Side-chain replacements in a nanobody designed against TilS

The target is tRNA lysidine(34) synthetase TilS from the Terrabacteria group, possibly a single domain of it.

Target sequence: MENNNNVCRLLRNDYIEPLYIRTRKHGDKICSKGMTGHQKVKDIFIDKKIPMKDRDLWPIVVDATDTIIWIPGIKKSKIDKSNKEKYDIILKYY

Starting nanobody, numbered sequentially along the chain: QVQLVESGGGLVQPGRSLRLSCAASGYDVSDFGGAWYRQAPGKQRELVASISRDGRTNYADSVKGRFTISRDNGKNTVYLQMNSLKPEDTAVYYCNVGSSVYWGQGTQVTVSS

The two are predicted to dock like this:
Amino acid sequence: MENNNNVCRLLRNDYIEPLYIRTRKHGDKICSKGMTGHQKVKDIFIDKKIPMKDRDLWPIVVDATDTIIWIPGIKKSKIDKSNKEKYDIILKYY
Amino acid sequence: QVQLVESGGGLVQPGRSLRLSCAASGYDVSDFGGAWYRQAPGKQRELVASISRDGRTNYADSVKGRFTISRDNGKNTVYLQMNSLKPEDTAVYYCNVGSSVYWGQGTQVTVSS
Repeated sequence: MENNNNVCRLLRNDYIEPLYIRTRKHGDKICSKGMTGHQKVKDIFIDKKIPMKDRDLWPIVVDATDTIIWIPGIKKSKIDKSNKEKYDIILKYY
Repeated sequence: QVQLVESGGGLVQPGRSLRLSCAASGYDVSDFGGAWYRQAPGKQRELVASISRDGRTNYADSVKGRFTISRDNGKNTVYLQMNSLKPEDTAVYYCNVGSSVYWGQGTQVTVSS
């Protein structure tokens, strides 16, 4: 399977149930896959040139601790698994 | 570089209390949620308590009313206060911050008469 931001693969033990979808909050950060630290969601939206009116409507997937797991179509966190790794669930954004 | 160091475990008699600490470095605990897990021999790791970024807490049914998760952002530390300990609470306790991205090495808690 291709690495793409419309698919997120997770091990059950890597997040705290339930997962839910919300819109952005002030100060939101994601521990981005492939990086040592974290990025502000504000900066990710700016870099991807997301229109201002869409930013407050964009879905953000979080776990029960309000930790960002995935910004569908845009960015996956470090807990995302490749298709060659073991995972328990797969999430898709259409 | 992110590190988590658990401490506060030990051998205690039933009915006693322990306070576990998870000191974080390399990031701020205020930016992410935290959790405590435990694993007894031969069992899968289980969630004990969690605290969200905005301070909401949740507990496993087996520990409700006895355990309290908290954090001190000034000390960059997450805590688990464990009261009225039972032999069934015997396990290695693990701290997790950032939703399983960062884990500590664990601290042993043994409750035995």

All structures and effects on binding described here are computed, not measured.

Trial 1 makes the replacement Y27F, which is predicted to strengthen binding. In CDR1, the binder's Tyr27 has no consistent contact with the target, and Phe27 only grazes target His38. Removing the hydroxyl may suit the edge of the interface, though so light a contact explains little. The variant becomes the current lead.

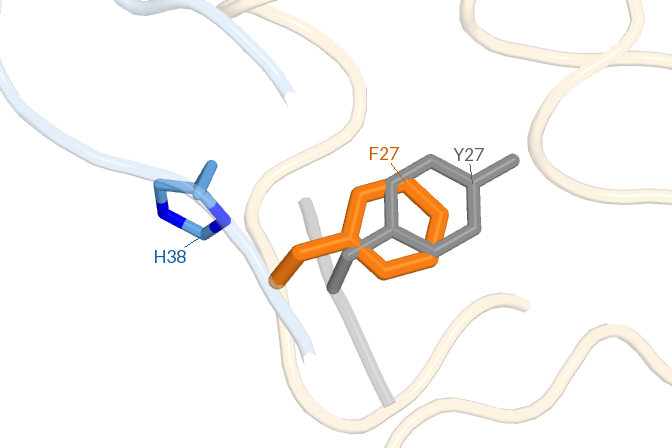
Y27F beside target His38, with the old side chain in gray, the new one in orange and target residues in blue. Throughout, dashed lines are the polar contacts of just the one model drawn; the discussion ignores those that don't recur across predictions.

Given R53H in trial 2, the binder will likely bind much worse. Its Arg53, in CDR2, forms salt bridges with target Asp28 and Asp66 and a backbone hydrogen bond with Thr65, despite the like charge of nearby target Arg22. With histidine, the complex cannot be modelled reliably. A shorter, mostly neutral ring probably cannot bridge the two carboxylates. The current lead stands.

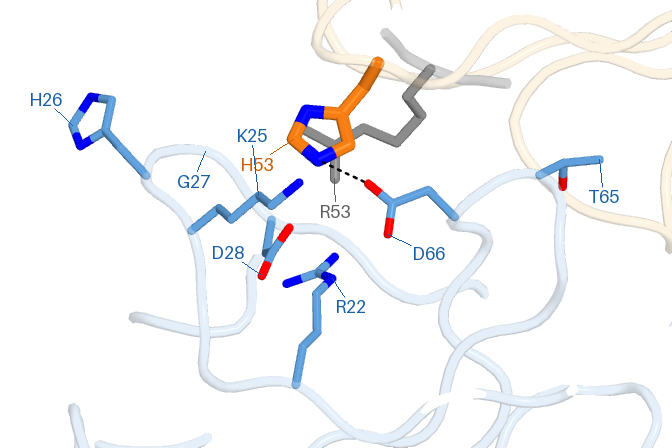
R53H with target Arg22, Asp28, Thr65 and Asp66.

If the binder takes on S99Y and V101T, as in trial 3, its engagement will likely be impaired. In CDR3, Ser99 hydrogen-bonds to target Asp63. Tyr99 gives this up for bonds to the backbone of target Cys31 and Ile68 and broader packing that reaches Ile79. Val101 rests against target Cys31 and Lys78, whereas the more polar Thr101 makes only glancing contacts. The backbone bond from binder Gly33 to target Thr67 also disappears, suggesting that the new contacts come at the expense of the original fit. Neither replacement is kept.

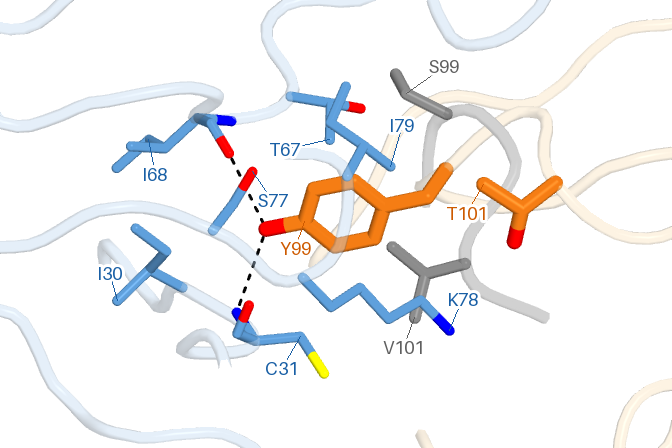
S99Y and V101T with target Cys31, Thr67, Ile68, Lys78 and Ile79.

Between the current lead and the Y102L variant of trial 4, the better predicted binder is the current lead. The CDR3 residue Tyr102 lies against target Cys31, and Leu102 makes no lasting contact. The aromatic ring appears to reach a surface that the shorter leucine misses, and tyrosine stays.

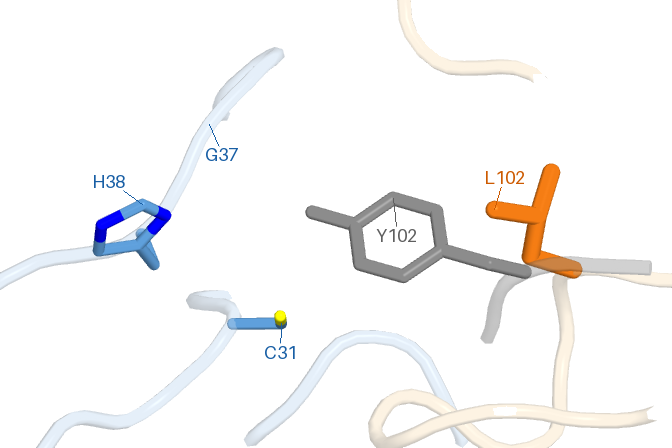
Y102L with target Cys31, Gly37 and His38.

For R56V with G98M in trial 5, the predicted change in binding is a decrease. In CDR2, Val56 loses the faint contacts of Arg56 with target Ala64 and Asp66. In CDR3, Met98 settles against target Cys31, where Gly98 only brushed Thr67. Binder Asp54 gains a salt bridge with target Lys25, but Gly33 loses its backbone bond and Tyr102 its contact with target Cys31. Methionine may displace the tyrosine, although neither replacement is tested alone. Both are dropped.

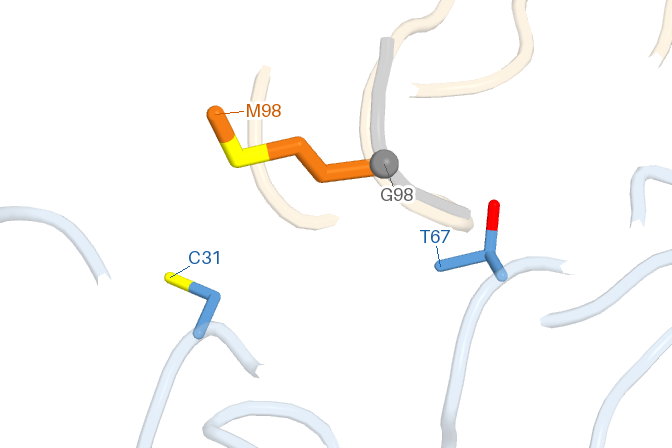
G98M with target Cys31 and Thr67.

Trial 6 combines G33S and R53Y, which are predicted to weaken binding greatly. No dependable binding geometry emerges. Serine adds a side chain where the binder's CDR1 backbone meets target Thr67, and tyrosine removes the charge that pairs with target Asp28 and Asp66. Either could be responsible, and the current lead is unchanged.

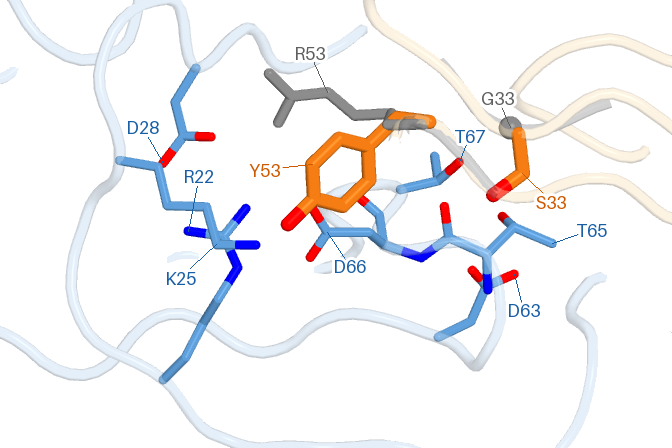
R53Y and G33S, laid onto the earlier design's pose, with target Asp28, Thr65, Asp66 and Thr67.

With G34T, R53G and Y102S in trial 7, the binder will likely bind far less well. Its placement on the target becomes uncertain. The set adds bulk to CDR1 where Gly34 skims target Thr65, deletes the salt-bridging arginine and removes the ring that covers target Cys31. The separate costs are unknown, and none is carried forward.

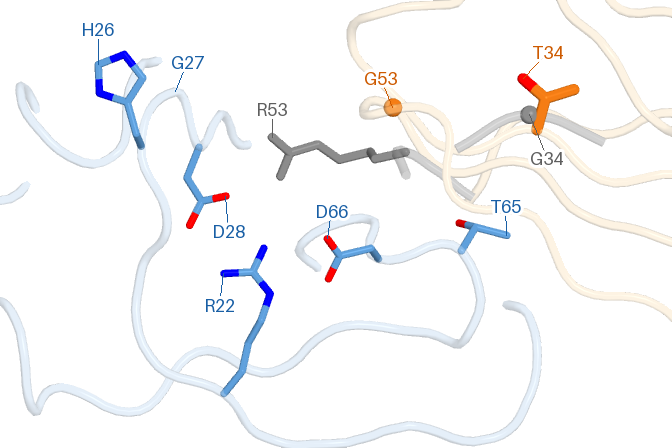
R53G and G34T with target Arg22, Asp28, Thr65 and Asp66.

When the binder takes on S99R in trial 8, its engagement is expected to suffer. Arg99 turns the serine's hydrogen bond with target Asp63 into a salt bridge and lies against target Thr67 and Ile69. However, the neighbouring binder Ser100 loses both its packing and its hydrogen bond with target Asp14, and binder Arg53 no longer presses against target Asp66. The long side chain seems to disturb its surroundings more than the charge pair repays, so serine is retained.

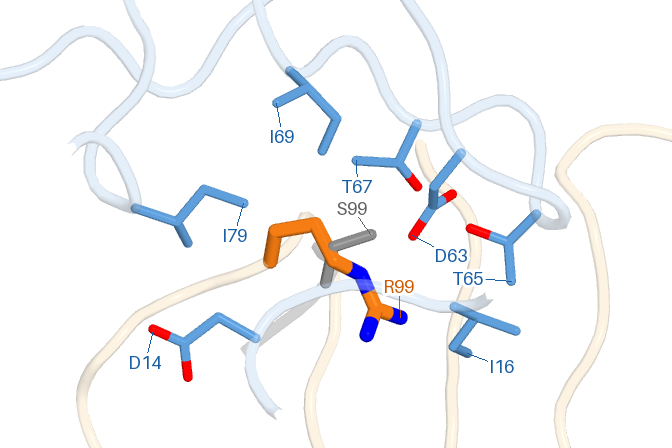
S99R with target Asp14, Asp63, Thr67 and Ile69.

Trial 9 compares the current lead with a variant carrying F27L, S52V and Y102L, and the current lead is by far the better predicted binder. The variant has no convincing modelled complex. Y102L is already unfavorable alone, so the steeper fall suggests a further cost from losing the binder's ring near target His38, from placing a branched, nonpolar valine where CDR2 meets target Thr65, or from both. All three are discarded.

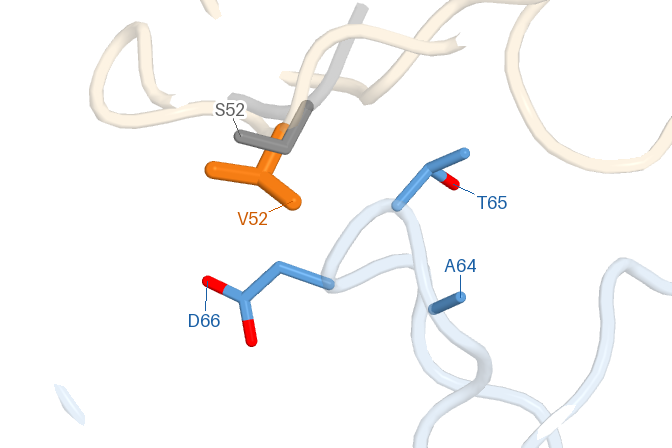
S52V with target Ala64, Thr65 and Asp66.

For D31W, R53T and S100N in trial 10, the predicted change in binding is an increase. In CDR1, Trp31 gives up the aspartate's salt bridge with target Lys29 but lies against both Lys29 and His38. Thr53 loses the arginine's salt bridges, yet keeps the backbone bond to target Thr65, hydrogen-bonds to Asp66 and avoids the like charge of Arg22. In CDR3, Asn100 bonds to the side chain of target Asp14, where Ser100 bonded to its backbone. The gain cannot be assigned to one replacement, but arginine is evidently dispensable in this combination. The variant becomes the current lead.

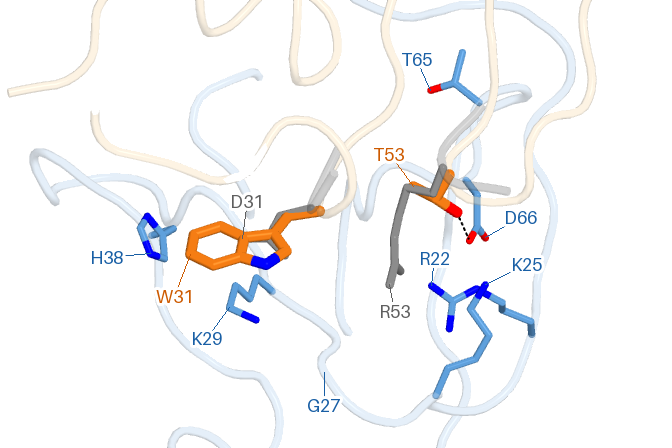
R53T and D31W with target Arg22, Lys29, His38, Thr65 and Asp66.

Trial 11 introduces W31D, S52T and S99A, which are predicted to weaken binding. Asp31 regains the salt bridge with target Lys29 but loses His38, while Thr52 meets target Thr65 much as serine does. Ala99 has no hydroxyl to offer target Asp63, and a bond from binder Arg56 to the backbone of target Ala64 also goes. The lost ring and hydrogen bonds plausibly outweigh the restored charge pair. The current lead remains.

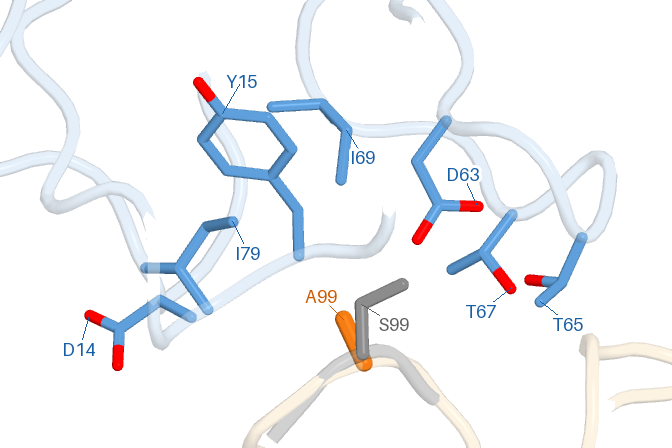
S99A with target Asp14, Asp63, Thr67 and Ile69.

Given S52L and S99Y in trial 12, the binder will likely bind much more weakly. The prediction yields no trustworthy arrangement of the two proteins. Leucine brings a purely nonpolar group to target Thr65, and tyrosine again replaces the small partner of target Asp63. Their contributions cannot be separated, and neither is adopted.

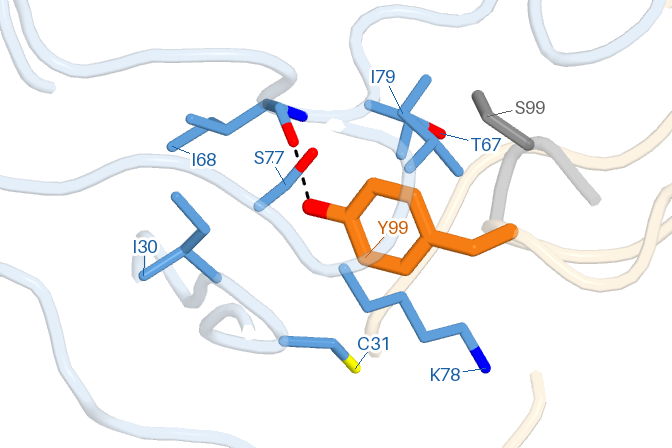
S99Y with target Cys31, Thr67, Lys78 and Ile79.

If the binder acquires S50N, S99Y and N100I, as in trial 13, its engagement will likely be severely impaired. Again the complex is unresolved. Asparagine enlarges a CDR2 residue that sits lightly against target Ile16 and Thr65, while the other two replacements remove the side chains that bond to target Asp63 and Asp14. Losing both CDR3 bonds is a plausible cause, and the set is rejected.

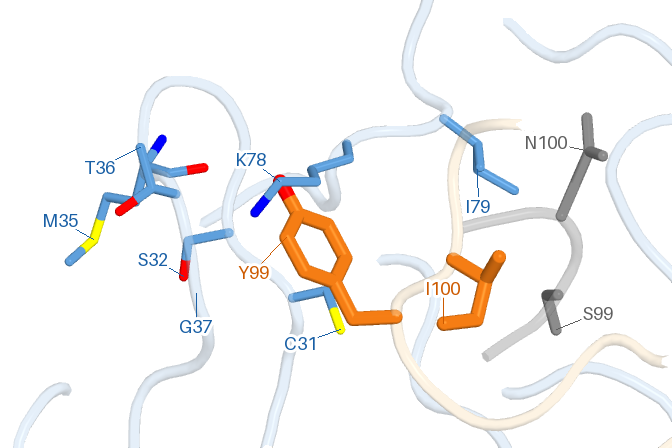
S99Y and N100I, laid onto the earlier design's pose, with target Cys31, Gly37, Lys78 and Ile79.

Of the current lead and the trial 14 variant, with T53S and G98H, the current lead is predicted to bind much better. The variant cannot be positioned with confidence. Serine keeps a hydroxyl but lacks the threonine methyl that may help it fit against target Asp66, and histidine puts a ring where glycine lies close to target Thr67. Either change could spoil the fit, and both are set aside.

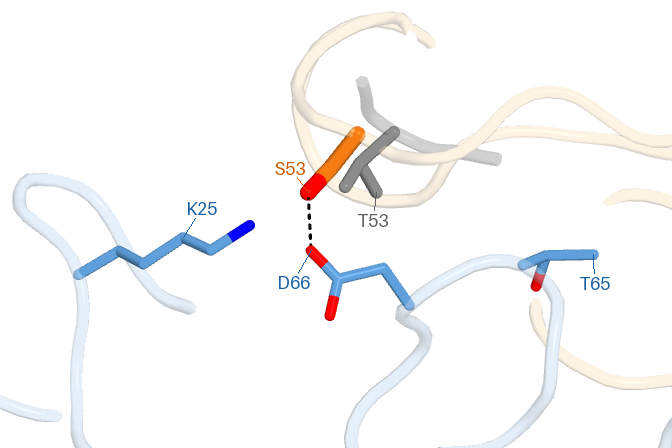
T53S with target Lys25, Thr65 and Asp66.

For G33L in trial 15, the predicted change in binding is a large decrease. The binder's Gly33 makes a backbone hydrogen bond to target Thr67, and with leucine no reliable complex is found. This single replacement suggests that the close approach leaves little room for a side chain, or needs a backbone shape that favors glycine. Gly33 is kept.

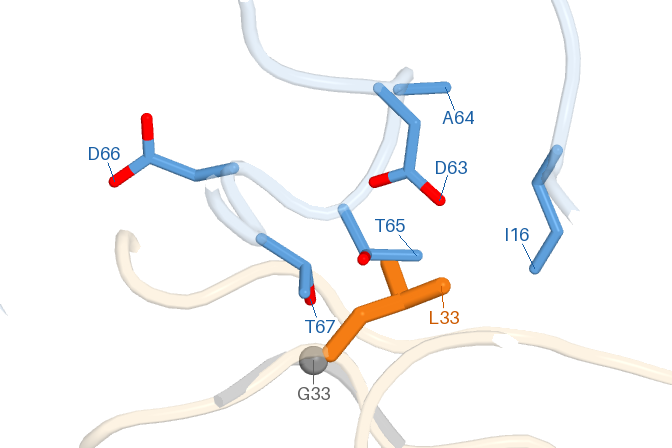
G33L, laid onto the earlier design's pose, with target Asp63, Thr65 and Thr67.

Trial 16 pairs S52H with T53R, and together they are predicted to strengthen binding. His52 extends the serine's contact with target Thr65 to Asp66. Arg53 restores the salt bridges with target Asp28 and Asp66 and keeps the backbone bond to Thr65. These gains appear to outweigh the renewed proximity to target Arg22 and the loss of the bond from binder Arg56 to target Ala64, though neither replacement is isolated. The variant becomes the current lead.

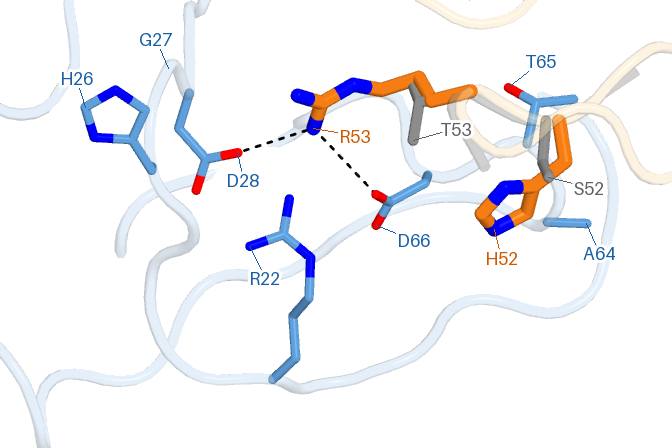
T53R and S52H with target Arg22, Asp28, Thr65 and Asp66.

With G26T and W31T in trial 17, the binder will likely bind far worse. In CDR1, Thr26 loses the glycine's faint contact with target His38, and Thr31 keeps target Lys29 but no longer reaches His38. Binder Phe32 picks up that histidine, yet the bonds from Gly33 to target Thr67 and from Asn100 to target Asp14 both vanish. Changes at the edge of CDR1 thus seem to unsettle the wider interface. Neither is retained.

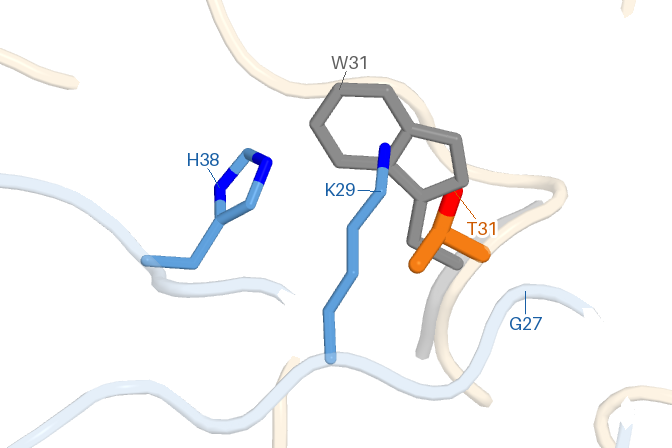
W31T with target Gly27, Lys29 and His38.

If the binder takes on F32I in trial 18, its engagement is expected to be badly impaired. Phe32, in CDR1, lies against target Lys29 and Cys31, whereas Ile32 holds no stable contact. CDR3 also loses its hydrogen bonds to target Asp63 and Asp14 and the contact of Val101 with target Cys31. The flat ring probably helps seat both loops in a way that a branched aliphatic group cannot. Phenylalanine stays.

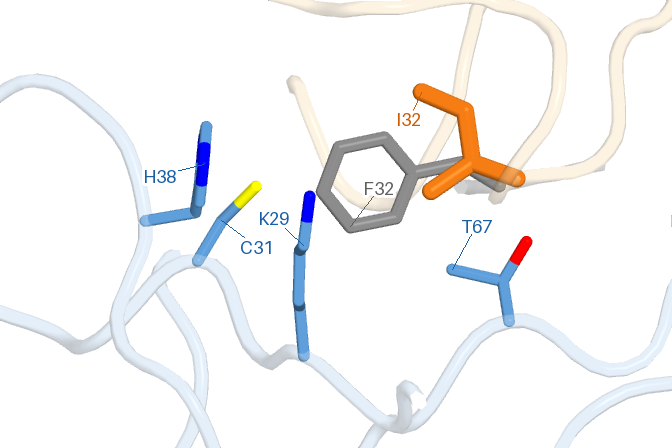
F32I with target Lys29, Cys31, His38 and Thr67.

Between the current lead and the trial 19 variant, with G33S and S99Q, the current lead is much the better predicted binder. The variant finds no well-defined position on the target. Both replacements enlarge small binder residues, one facing target Thr67 and the other Asp63. Crowding would agree with the earlier trials at these positions, but the two effects are not separated, and neither replacement is kept.

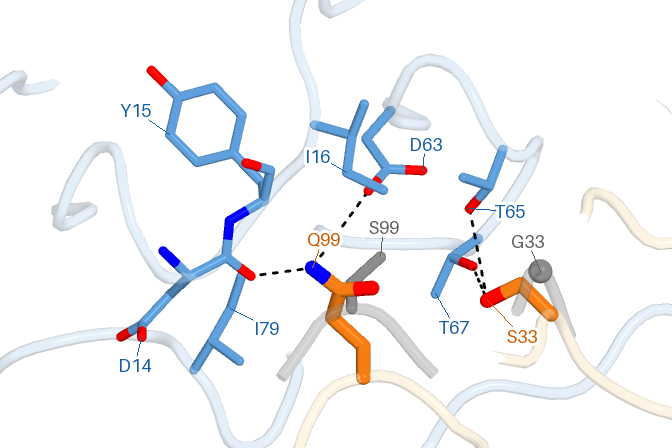
S99Q and G33S with target Asp14, Asp63, Thr65 and Thr67.

The best design overall is that of trial 16, which differs from the start by Y27F, D31W, S52H and S100N. It has a confidently modelled interface and is predicted to bind far better than the starting nanobody.

Final sequence: QVQLVESGGGLVQPGRSLRLSCAASGFDVSWFGGAWYRQAPGKQRELVASIHRDGRTNYADSVKGRFTISRDNGKNTVYLQMNSLKPEDTAVYYCNVGSNVYWGQGTQVTVSS

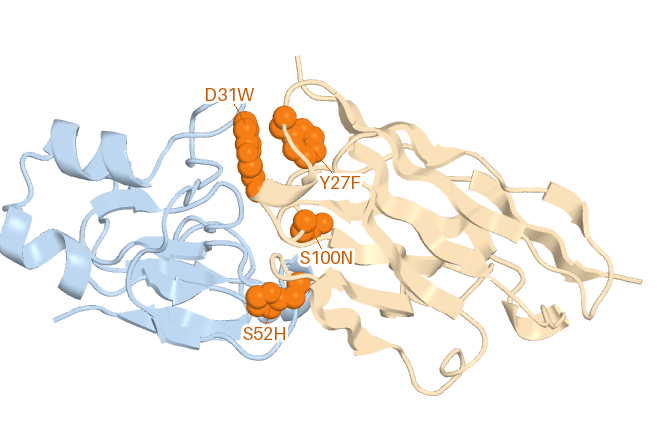
The final complex, with the target in pale blue, the binder in pale orange and side chains that differ from the start as orange spheres.

The predictions favor a binder that meets the target's aspartates with well-fitted polar groups. Arg53 bridges target Asp28 and Asp66, with His52 alongside on Thr65 and Asp66. Threonine is also accommodated at binder position 53 in one combination, whereas histidine there is strongly disfavored. Ser99 supplies a small hydroxyl for target Asp63, and Asn100 an amide for target Asp14, although the benefits of Asn100 and His52 are seen only alongside other replacements.

Around target Lys29, Cys31 and His38, the predictions favor aromatic side chains: Phe32 and Tyr102 on the evidence of single replacements, Trp31 in combination, and Phe27 over tyrosine at the margin. Binder Val101 adds nonpolar contact with target Cys31 and Lys78, and framework Leu47 with target Ile16. Position 33 is best left as glycine, with its backbone bond to target Thr67.

The changes to avoid are aliphatic substitutes for the binder's rings at 32 and 102, added bulk at 33 or 99 and, less certainly, enlargement of Gly98. In these models, a new salt bridge or broader packing tends not to pay when it dislodges the existing hydrogen bonds to target Thr67, Asp63 or Asp14.